The target was the ABC-type transport auxiliary lipoprotein component domain-containing protein from Alphaproteobacteria: MSGRFLSVSMLFFLLGACGFSPDSTFYVLDDSPLPTRSFTLDNADTVIIGVEDISIPTYLDRPQIVIREKEDDTLEMAEFHRWAEHLGDVLPRVVGDAVSERAGYPLAKPATLNRDVFTYRLYIEIMRFDAQKDGAAMLDAWWTITDASGEVLYRTRSVLVEPTGDSYPDIVKTEHFLAKKLGFEIADYYVKNLKNAKKKGAK

The starting design was a 72-residue minibinder: MSYFEFQDESEYRFKLENLRKLFSFAEKDPKNKTYLSGALYLIEELQNYAGSINPEELEEMKKKVKEMMDKL

Here is the predicted structure of the unmutated complex.
Amino acid sequence: MSGRFLSVSMLFFLLGACGFSPDSTFYVLDDSPLPTRSFTLDNADTVIIGVEDISIPTYLDRPQIVIREKEDDTLEMAEFHRWAEHLGDVLPRVVGDAVSERAGYPLAKPATLNRDVFTYRLYIEIMRFDAQKDGAAMLDAWWTITDASGEVLYRTRSVLVEPTGDSYPDIVKTEHFLAKKLGFEIADYYVKNLKNAKKKGAK
Amino acid sequence: MSYFEFQDESEYRFKLENLRKLFSFAEKDPKNKTYLSGALYLIEELQNYAGSINPEELEEMKKKVKEMMDKL
């Protein structure tokens, strides 16, 4: 007798709780207004690096922004502060745009639609990409450049760190800057090691 | 200096600046395994540059990082 009455009362409490959830705030890692794909039609002779799908660890494969706790190195998944776009989808664009910005021309773009135009392929494996409020934001990634056939030309690890503030906008801004620094490092490698070798016919 | 070109020196200084930031964070939070492992990787990478600019600084940082790792 009493068990059926308690079950009905618990159901009413659950329905009431749904009416008090706060709205989530959504953040864009890249807020650049200009598309990069328009310039690829104007320069068929330009060497193009295709940024392949990025390997994202499971703890980042979620919409919530991840905060690393200082005292016990645990992770908070921010329920009400979320990425507007999956990191795996946005990071190829952000890194590619940074590579192109540093090189001074449209060198790199995401490889999701047209692999046949790429001279080189860029693979990125994210090991860590998170921030501590009023602490460090860190990007720890392996990256690999291959030729068009998939032959590995270079593989290295980048461990990038920047101080950040205590707000989610500060963290998003700092994490965007880390993704850009990764692209800058990759562009510098290309210019130093691959650009002139391609012109000489070494590859 | 004989093996260290201008662009190699610029890359070395970029990585060294990043290492100094990471080491500073590790000193403030020596329980953070990511800071310690990252710092050690960068130190060893920088030690492999021919004509390292600050070999004594790198070796001192390496000793301190390893001491912090031993306390984990």

The site combined a set of target strands with a neighbouring helix. Binder helix 1 lay along the strand bearing V159, L160 and V161, whose backbone offered hydrogen bonds, and reached the charged target helix at K181, E185 and K192. Binder helix 2 covered target R128, A136, M138 and R157. All the structures were models, and every effect on binding was predicted from them, not measured.

## Variant 1: E45K

E45, on binder helix 2, only grazed target T156. Reversing its charge was predicted to be neutral, and the starting design remained the running best. The lysine also just brushed T156, and although the pose shifted and traded some contacts, this position seemed too peripheral for its charge to matter.

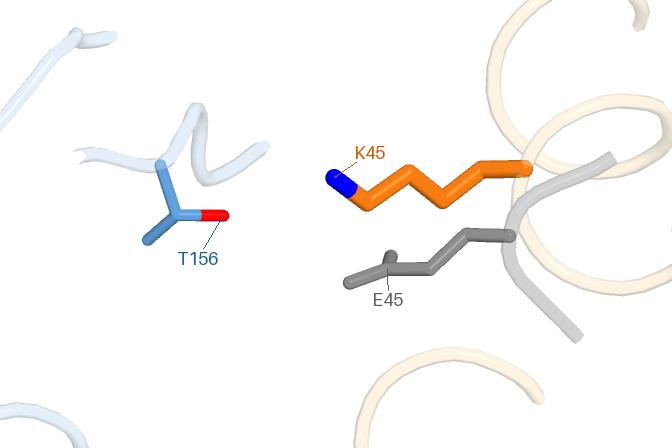
E45K beside target T156, with the old side chain in gray, the new one in orange and target residues in blue. The close-ups each come from a single predicted structure, whose polar contacts are dashed; the description keeps to bonds found in a majority of the models.

## Variant 2: E11K, F14L, K21L, L22G

These swaps ran along binder helix 1. E11 and K21 had formed salt bridges with target K192 and E162, while F14 and L22 rested on target K181 and V161. Computed binding fell steeply, and the variant was dropped. No reliable pose emerged. Giving up charge pairs and hydrophobic bulk together was probably too much, though no single swap could be blamed.

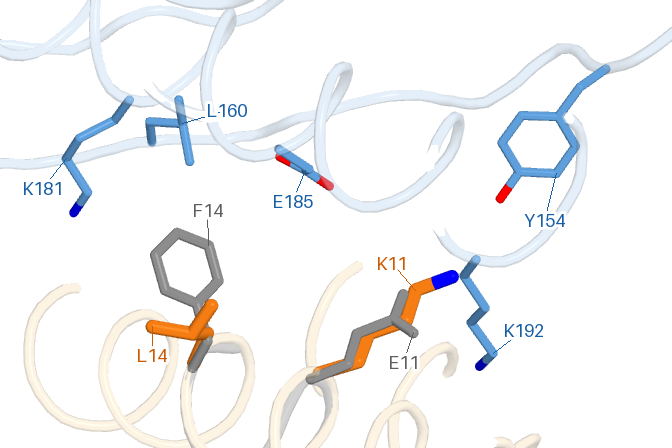
F14L and E11K laid onto the earlier pose, with target Y154, L160, K181, E185 and K192.

## Variant 3: N18I

N18, in helix 1, hydrogen-bonded to the backbone of target V159 and V161 and lay against L160. The isoleucine variant was predicted to bind far worse, had no dependable pose and was discarded. Isoleucine's branched, nonpolar side chain cannot make those bonds, so it probably left the strand's polar backbone covered but unsatisfied.

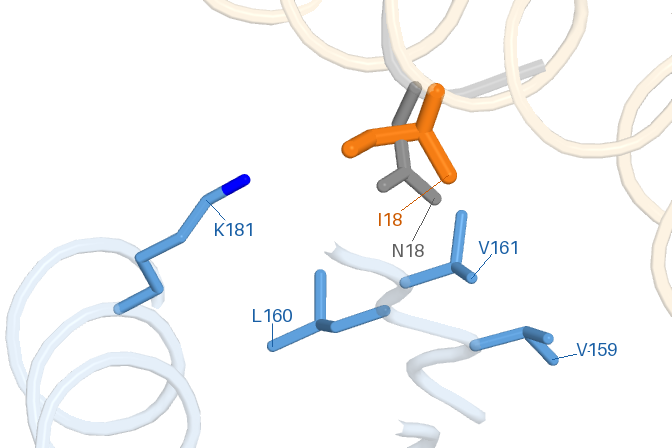
N18I laid onto the earlier pose, with target V159, L160, V161 and K181.

## Variant 4: L22F

One helical turn further on, binder L22 sat against target V161. Phenylalanine was predicted to be strongly deleterious, so leucine stayed. The complex could not be modelled with confidence. Since both residues are hydrophobic, shape was the likely problem: a rigid ring may not fit where the helix lies close to the strand.

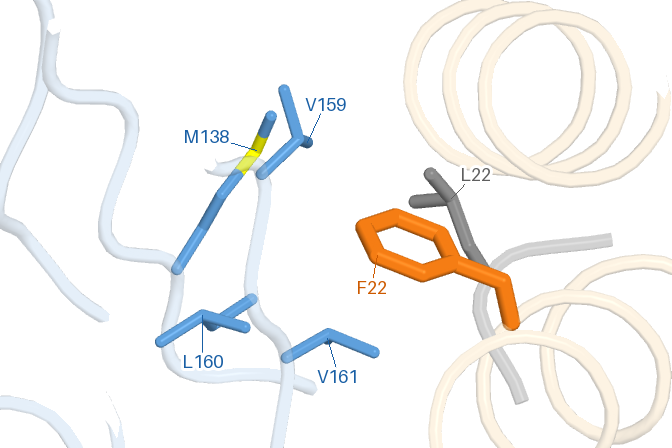
L22F with target M138, V159, L160 and V161.

## Variant 5: N18L, K21H, L22Y, Y41W

Binder N18 had bonded to the target strand's backbone, K21 paired with target E162, L22 touched V161, and Y41, on helix 2, leaned on R157. This combination was predicted to bind much worse and was abandoned, with no trustworthy pose. It repeated two suspect features, a nonpolar residue at 18 and a ring at 22, so it said little about the other swaps.

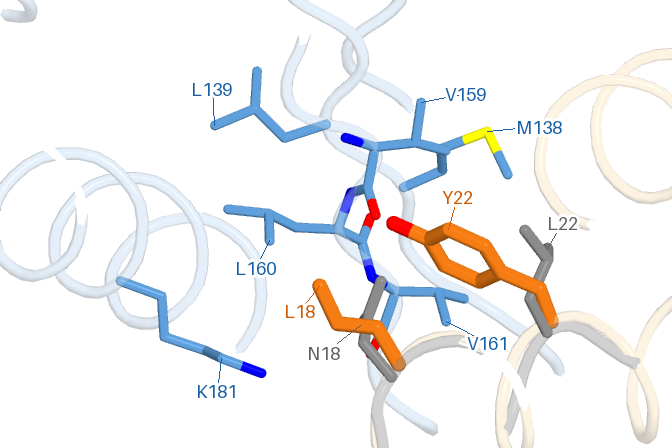
N18L and L22Y laid onto the earlier pose, with target M138, V159, L160, V161 and K181.

## Variant 6: K15R

K15, in binder helix 1, formed a salt bridge with target E185. With arginine, computed binding went up, and this became the running best. R15 kept the bridge and added hydrogen bonds to target T156 and the backbone of R157. Its broad guanidinium group can serve several partners at once, and probably helped by tying the target's helix and strand to one side chain. The pose also shifted, separating binder E11 from target K192.

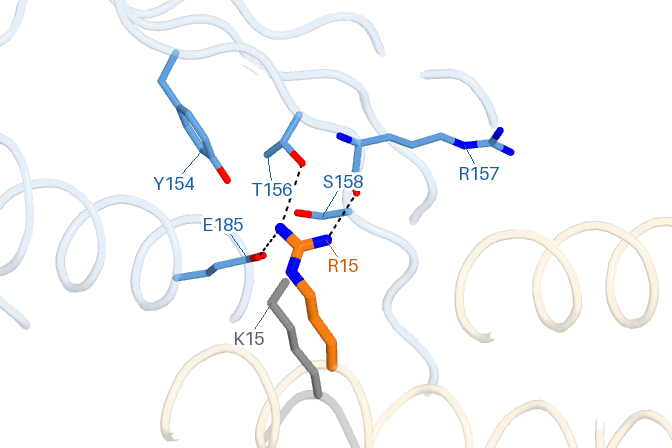
K15R with target Y154, T156, R157, S158 and E185.

## Variant 7: Y3F, F4H, D8L, N32A

All of these swaps fell in binder loops. Y3 lay on target R155, F4 skimmed Y154 and R155, D8 made a salt bridge with K192, and N32 lightly touched D73 and Q132. Together they were predicted to be highly deleterious, and none was kept. Losing the D8 charge may have contributed, but without a credible pose the cause stayed open.

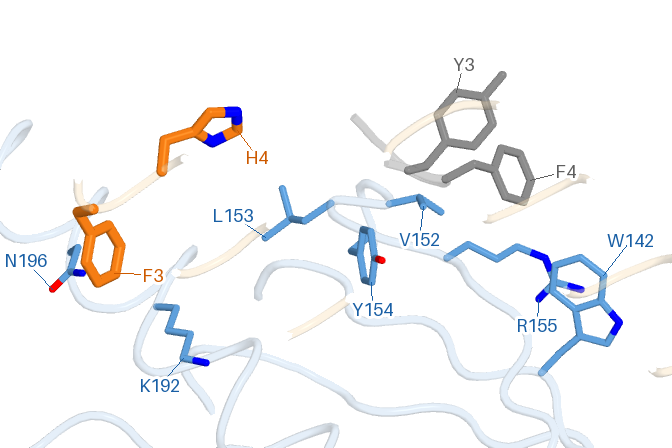
F4H and Y3F laid onto the earlier pose, with target W142, Y154, R155 and K192.

## Variant 8: E11Q

In the running best, binder E11 sat close to target E185, acid beside acid. The glutamine variant was predicted to bind better and was carried forward. Q11 hydrogen-bonded to E185. An amide of nearly the same size had apparently turned a repulsion into a favorable contact, next to the glutamate that binder R15 already engaged.

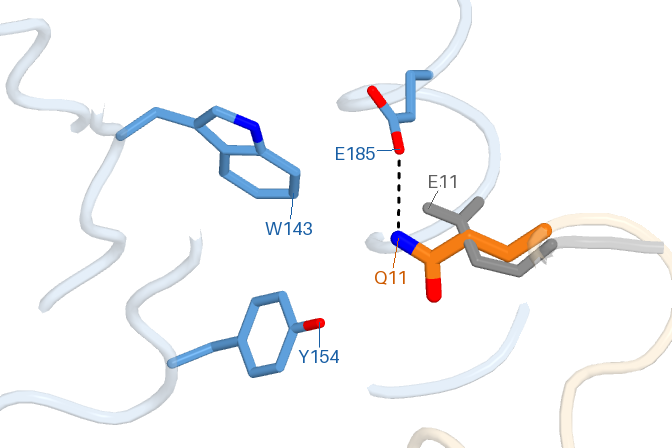
E11Q with target W143, Y154 and E185.

## Variant 9: D8T

D8, in the binder's N-terminal loop, both lay against target K192 and paired with its charge. Computed binding went down with threonine, and aspartate was retained. T8 still touched K192 but could not form the salt bridge, the likeliest reason for the drop. Further away, binder L22 lost contact with target M138.

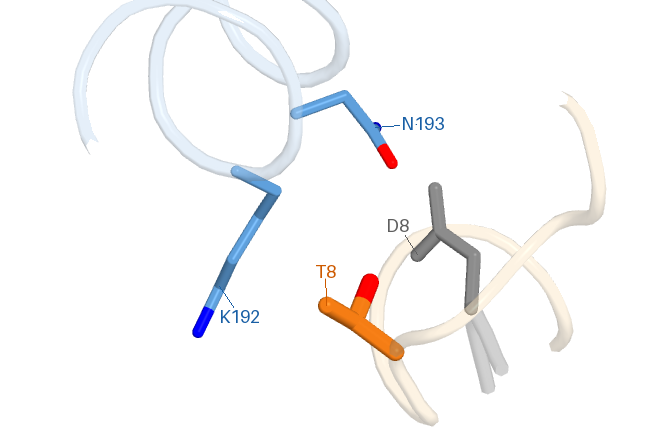
D8T with target K192 and N193.

## Variant 10: F14M, N18S, F25L, T34D

Binder F14 rested on target L160, K181 and E185, and N18 bonded to the backbone of V159 and V161. F25 covered target G135, A136, V161 and P163, while T34, on helix 2, hydrogen-bonded to R128 and touched M138. The variant was predicted to bind worse and was set aside.

It adopted a different pose. D34 made a salt bridge with target R128, but M14 had no stable partner, S18 moved to P163, and L25 kept only G135. In this background, the swaps together seemed unable to hold helix 1 in place.

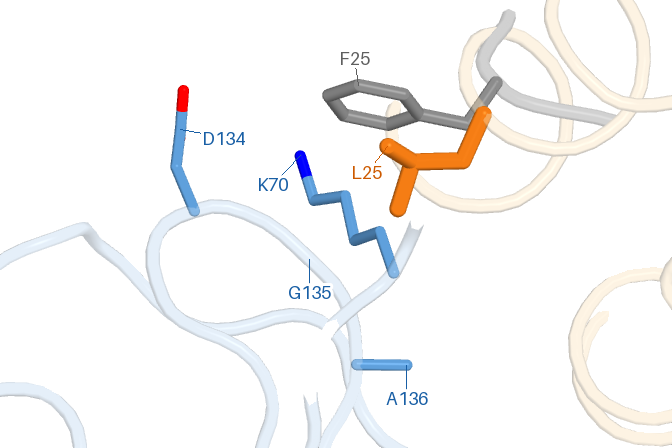
F25L with the old binder laid onto the new pose, beside target K70, D134, G135 and A136.

## Variant 11: Q11S, F25Y, G38F, Y41M

Binder Q11 hydrogen-bonded to target E185, and F25 covered the patch around A136 and P163. On helix 2, G38 hardly reached target V159, while Y41 lay across R157 and V159. Computed binding dropped sharply, leaving the running best unchanged.

F38 spread over target R128, M138, V159 and V161, Y25 bonded to E162, and M41 kept only V159. S11 no longer engaged E185, and in the shifted pose binder N18 lost its bond to V159. The new ring at 38 may have wedged the partners apart, though its effect was not isolated.

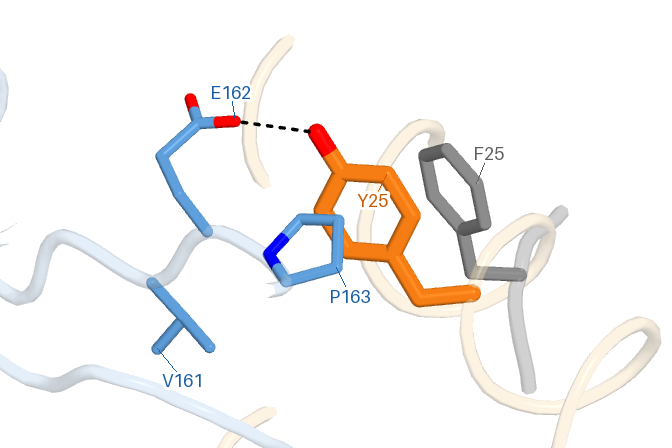
F25Y with the old binder laid onto the new pose, beside target V161, E162 and P163.

## Variant 12: E17D, T34D, G38T, Y41F

E17, in binder helix 1, had no lasting target contact. On helix 2, T34 touched target R128 and M138, G38 skimmed V159, and Y41 lay on R157 and V159. The set was predicted to be beneficial and entered the running best.

D34 formed a salt bridge with target R128 and a hydrogen bond to Q132, T38 settled against M138, and F41 stayed on R157, while D17 remained free. The binder's N-terminal loop also gained backbone hydrogen bonds to the target. A charge pair and modest extra bulk plausibly seated helix 2 better, but the credit belonged to the group.

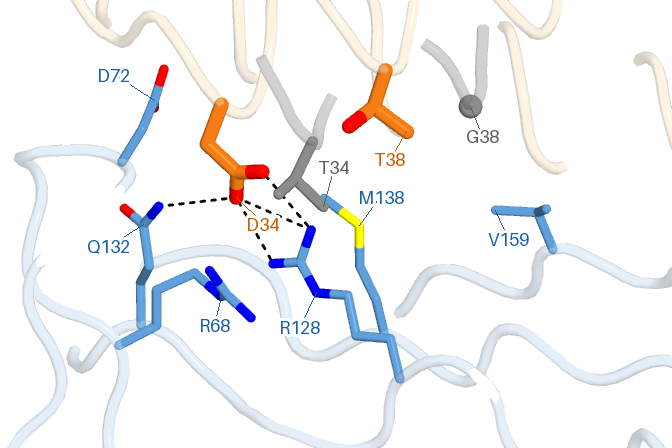
T34D and G38T with target R68, R128, Q132, M138 and V159.

## Variant 13: D29K

D29, in the loop between the binder's helices, made only glancing contact with target K70. Computed binding was essentially unchanged, and the swap was not kept. K29 put a positive charge near K70, but flexible lysines at the rim can probably turn away into solvent at little cost.

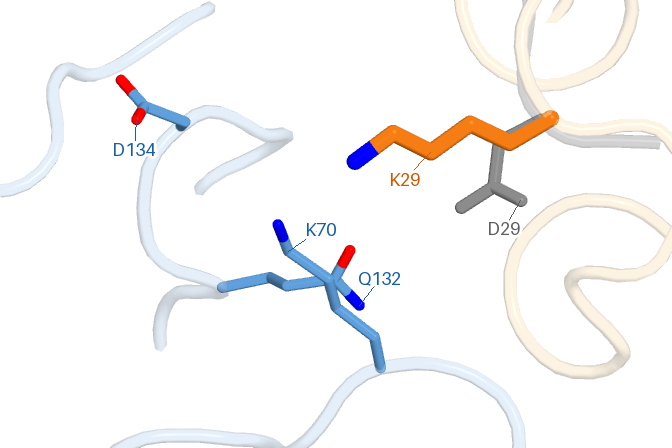
D29K with target K70, Q132 and D134.

## Variant 14: K33Y

K33, at the start of binder helix 2, had no persistent partner on the target. Tyrosine was predicted to be neutral and was not adopted. The ring found no partner either, which likely explained the result, although binder S10 and R15 lost hydrogen bonds to target K192 and S158.

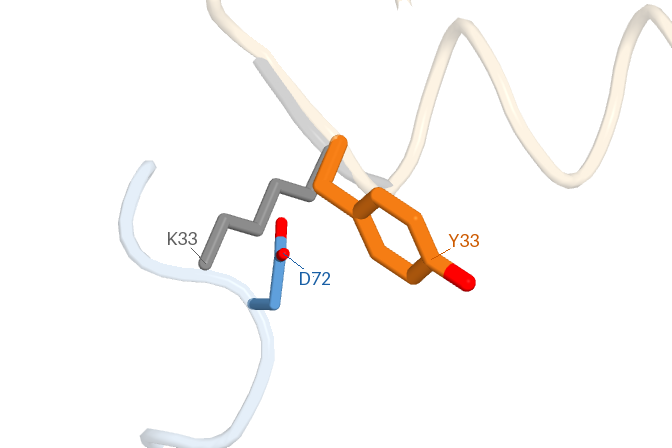
K33Y near target D72.

## Variant 15: M1L

M1, the binder's first residue, made no consistent contact with the target. The variant was predicted to bind about as well as the running best, which stood. L1 also stayed clear of the target, so the swap presumably had nothing to act on.

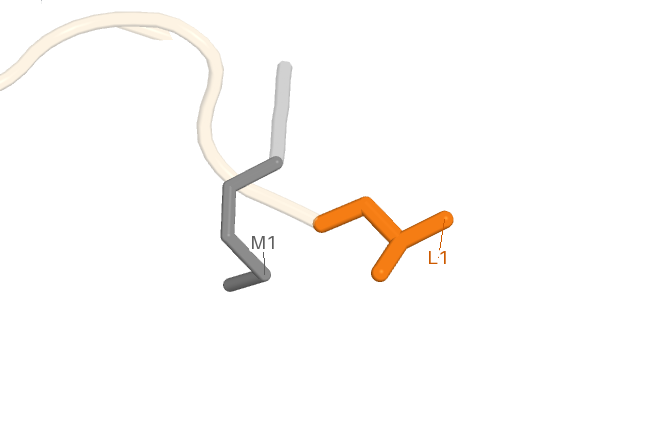
M1L with the old binder laid onto the new pose and no target residue close enough to draw.

## Variant 16: Q7D, F14M, N18S, F25L

Binder Q7, in the N-terminal loop, touched target Y154, Y189 and N193. F14 rested on target L160, K181 and E185, N18 touched L160 and bonded to K181 and the V161 backbone, and F25 covered G135, A136 and P163. Computed binding rose, making this the new running best.

D7 let go of the target, M14 lay against F184 and E185, S18 kept the V161 backbone bond, and L25 covered the same patch as before. Binder S10 gained a hydrogen bond to target D188. Variant 10 had also carried M14, S18, L25 and D34, yet was predicted to bind worse. The difference lay in D7, D17, T38 and F41, some of which presumably let the slimmer helix 1 side chains fit.

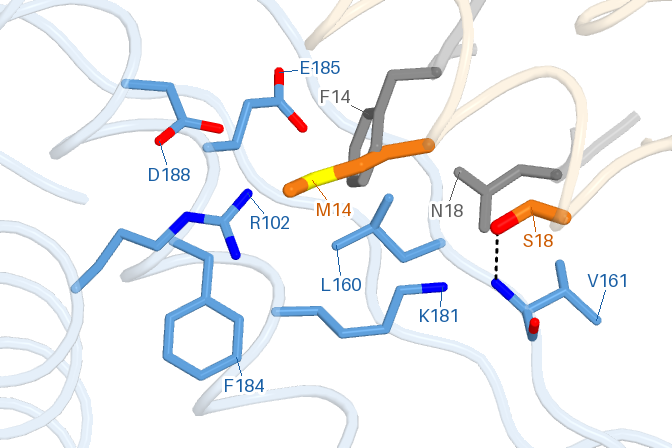
N18S and F14M with target L160, V161, K181, F184, E185 and D188.

## Variant 17: Y3I, E5P, L25Q, T38F

In the binder's N-terminal loop, Y3 had no regular target contact and E5 just reached K192. L25 covered target G135, A136 and P163, and T38 touched M138. These swaps were predicted to be deleterious and were rejected.

I3 grazed target W142 and R155, P5 made a backbone hydrogen bond to Y154, and F38 reached M138, D140 and V159. However, Q25 kept only G135, and binder M14 lost target F184. A polar residue on a nonpolar patch and, again, a ring at 38 were plausible causes, neither tested alone.

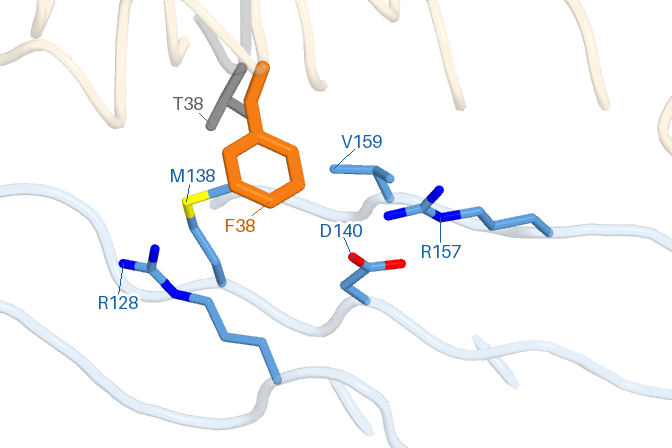
T38F with target R128, M138, D140, R157 and V159.

## The final design and what the target wants

The overall best was variant 16, carrying Q7D, E11Q, F14M, K15R, E17D, N18S, F25L, T34D, G38T and Y41F. Its interface was modelled with confidence, and it was predicted to bind far better than the start.

Its sequence was: MSYFEFDDESQYRMRLDSLRKLFSLAEKDPKNKDYLSTALFLIEELQNYAGSINPEELEEMKKKVKEMMDKL

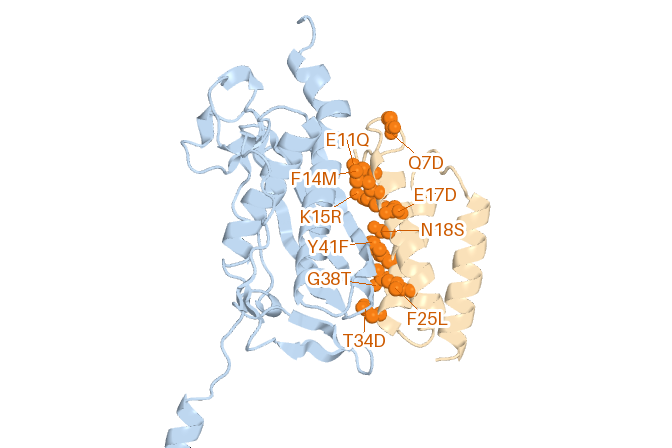
The final complex, with the target in pale blue, the binder in pale orange and side chains that differ from the start as orange spheres.

On binder helix 1, the predictions favored arginine at 15, linking target E185 to the T156–S158 strand, and a neutral amide at 11. Position 18 suited a small polar residue able to bond to the V161 backbone, and 22 suited leucine, against target M138 and V161. These preferences had the support of single swaps. Nonpolar residues at 14 and 25 covered target F184 and the A136–P163 patch, with the best size depending on the rest of the binder, while D17 and K21 paired with target K181 and E162.

On helix 2, the favored arrangement had an acid at 34 facing target R128, Y35 over A136 and M138, a modest side chain at 38, and an aromatic ring at 41 on R157 and V159.

The predictions argued against an acid at 11, a bulky nonpolar residue at 18, a ring at 22 and, less certainly, a ring at 38 or glutamine at 25. Removing the acid at 8 was unfavorable while it paired with target K192, though that pair was not among the final contacts. The swaps tried at peripheral binder positions 1, 29, 33 and 45 made little difference to computed binding.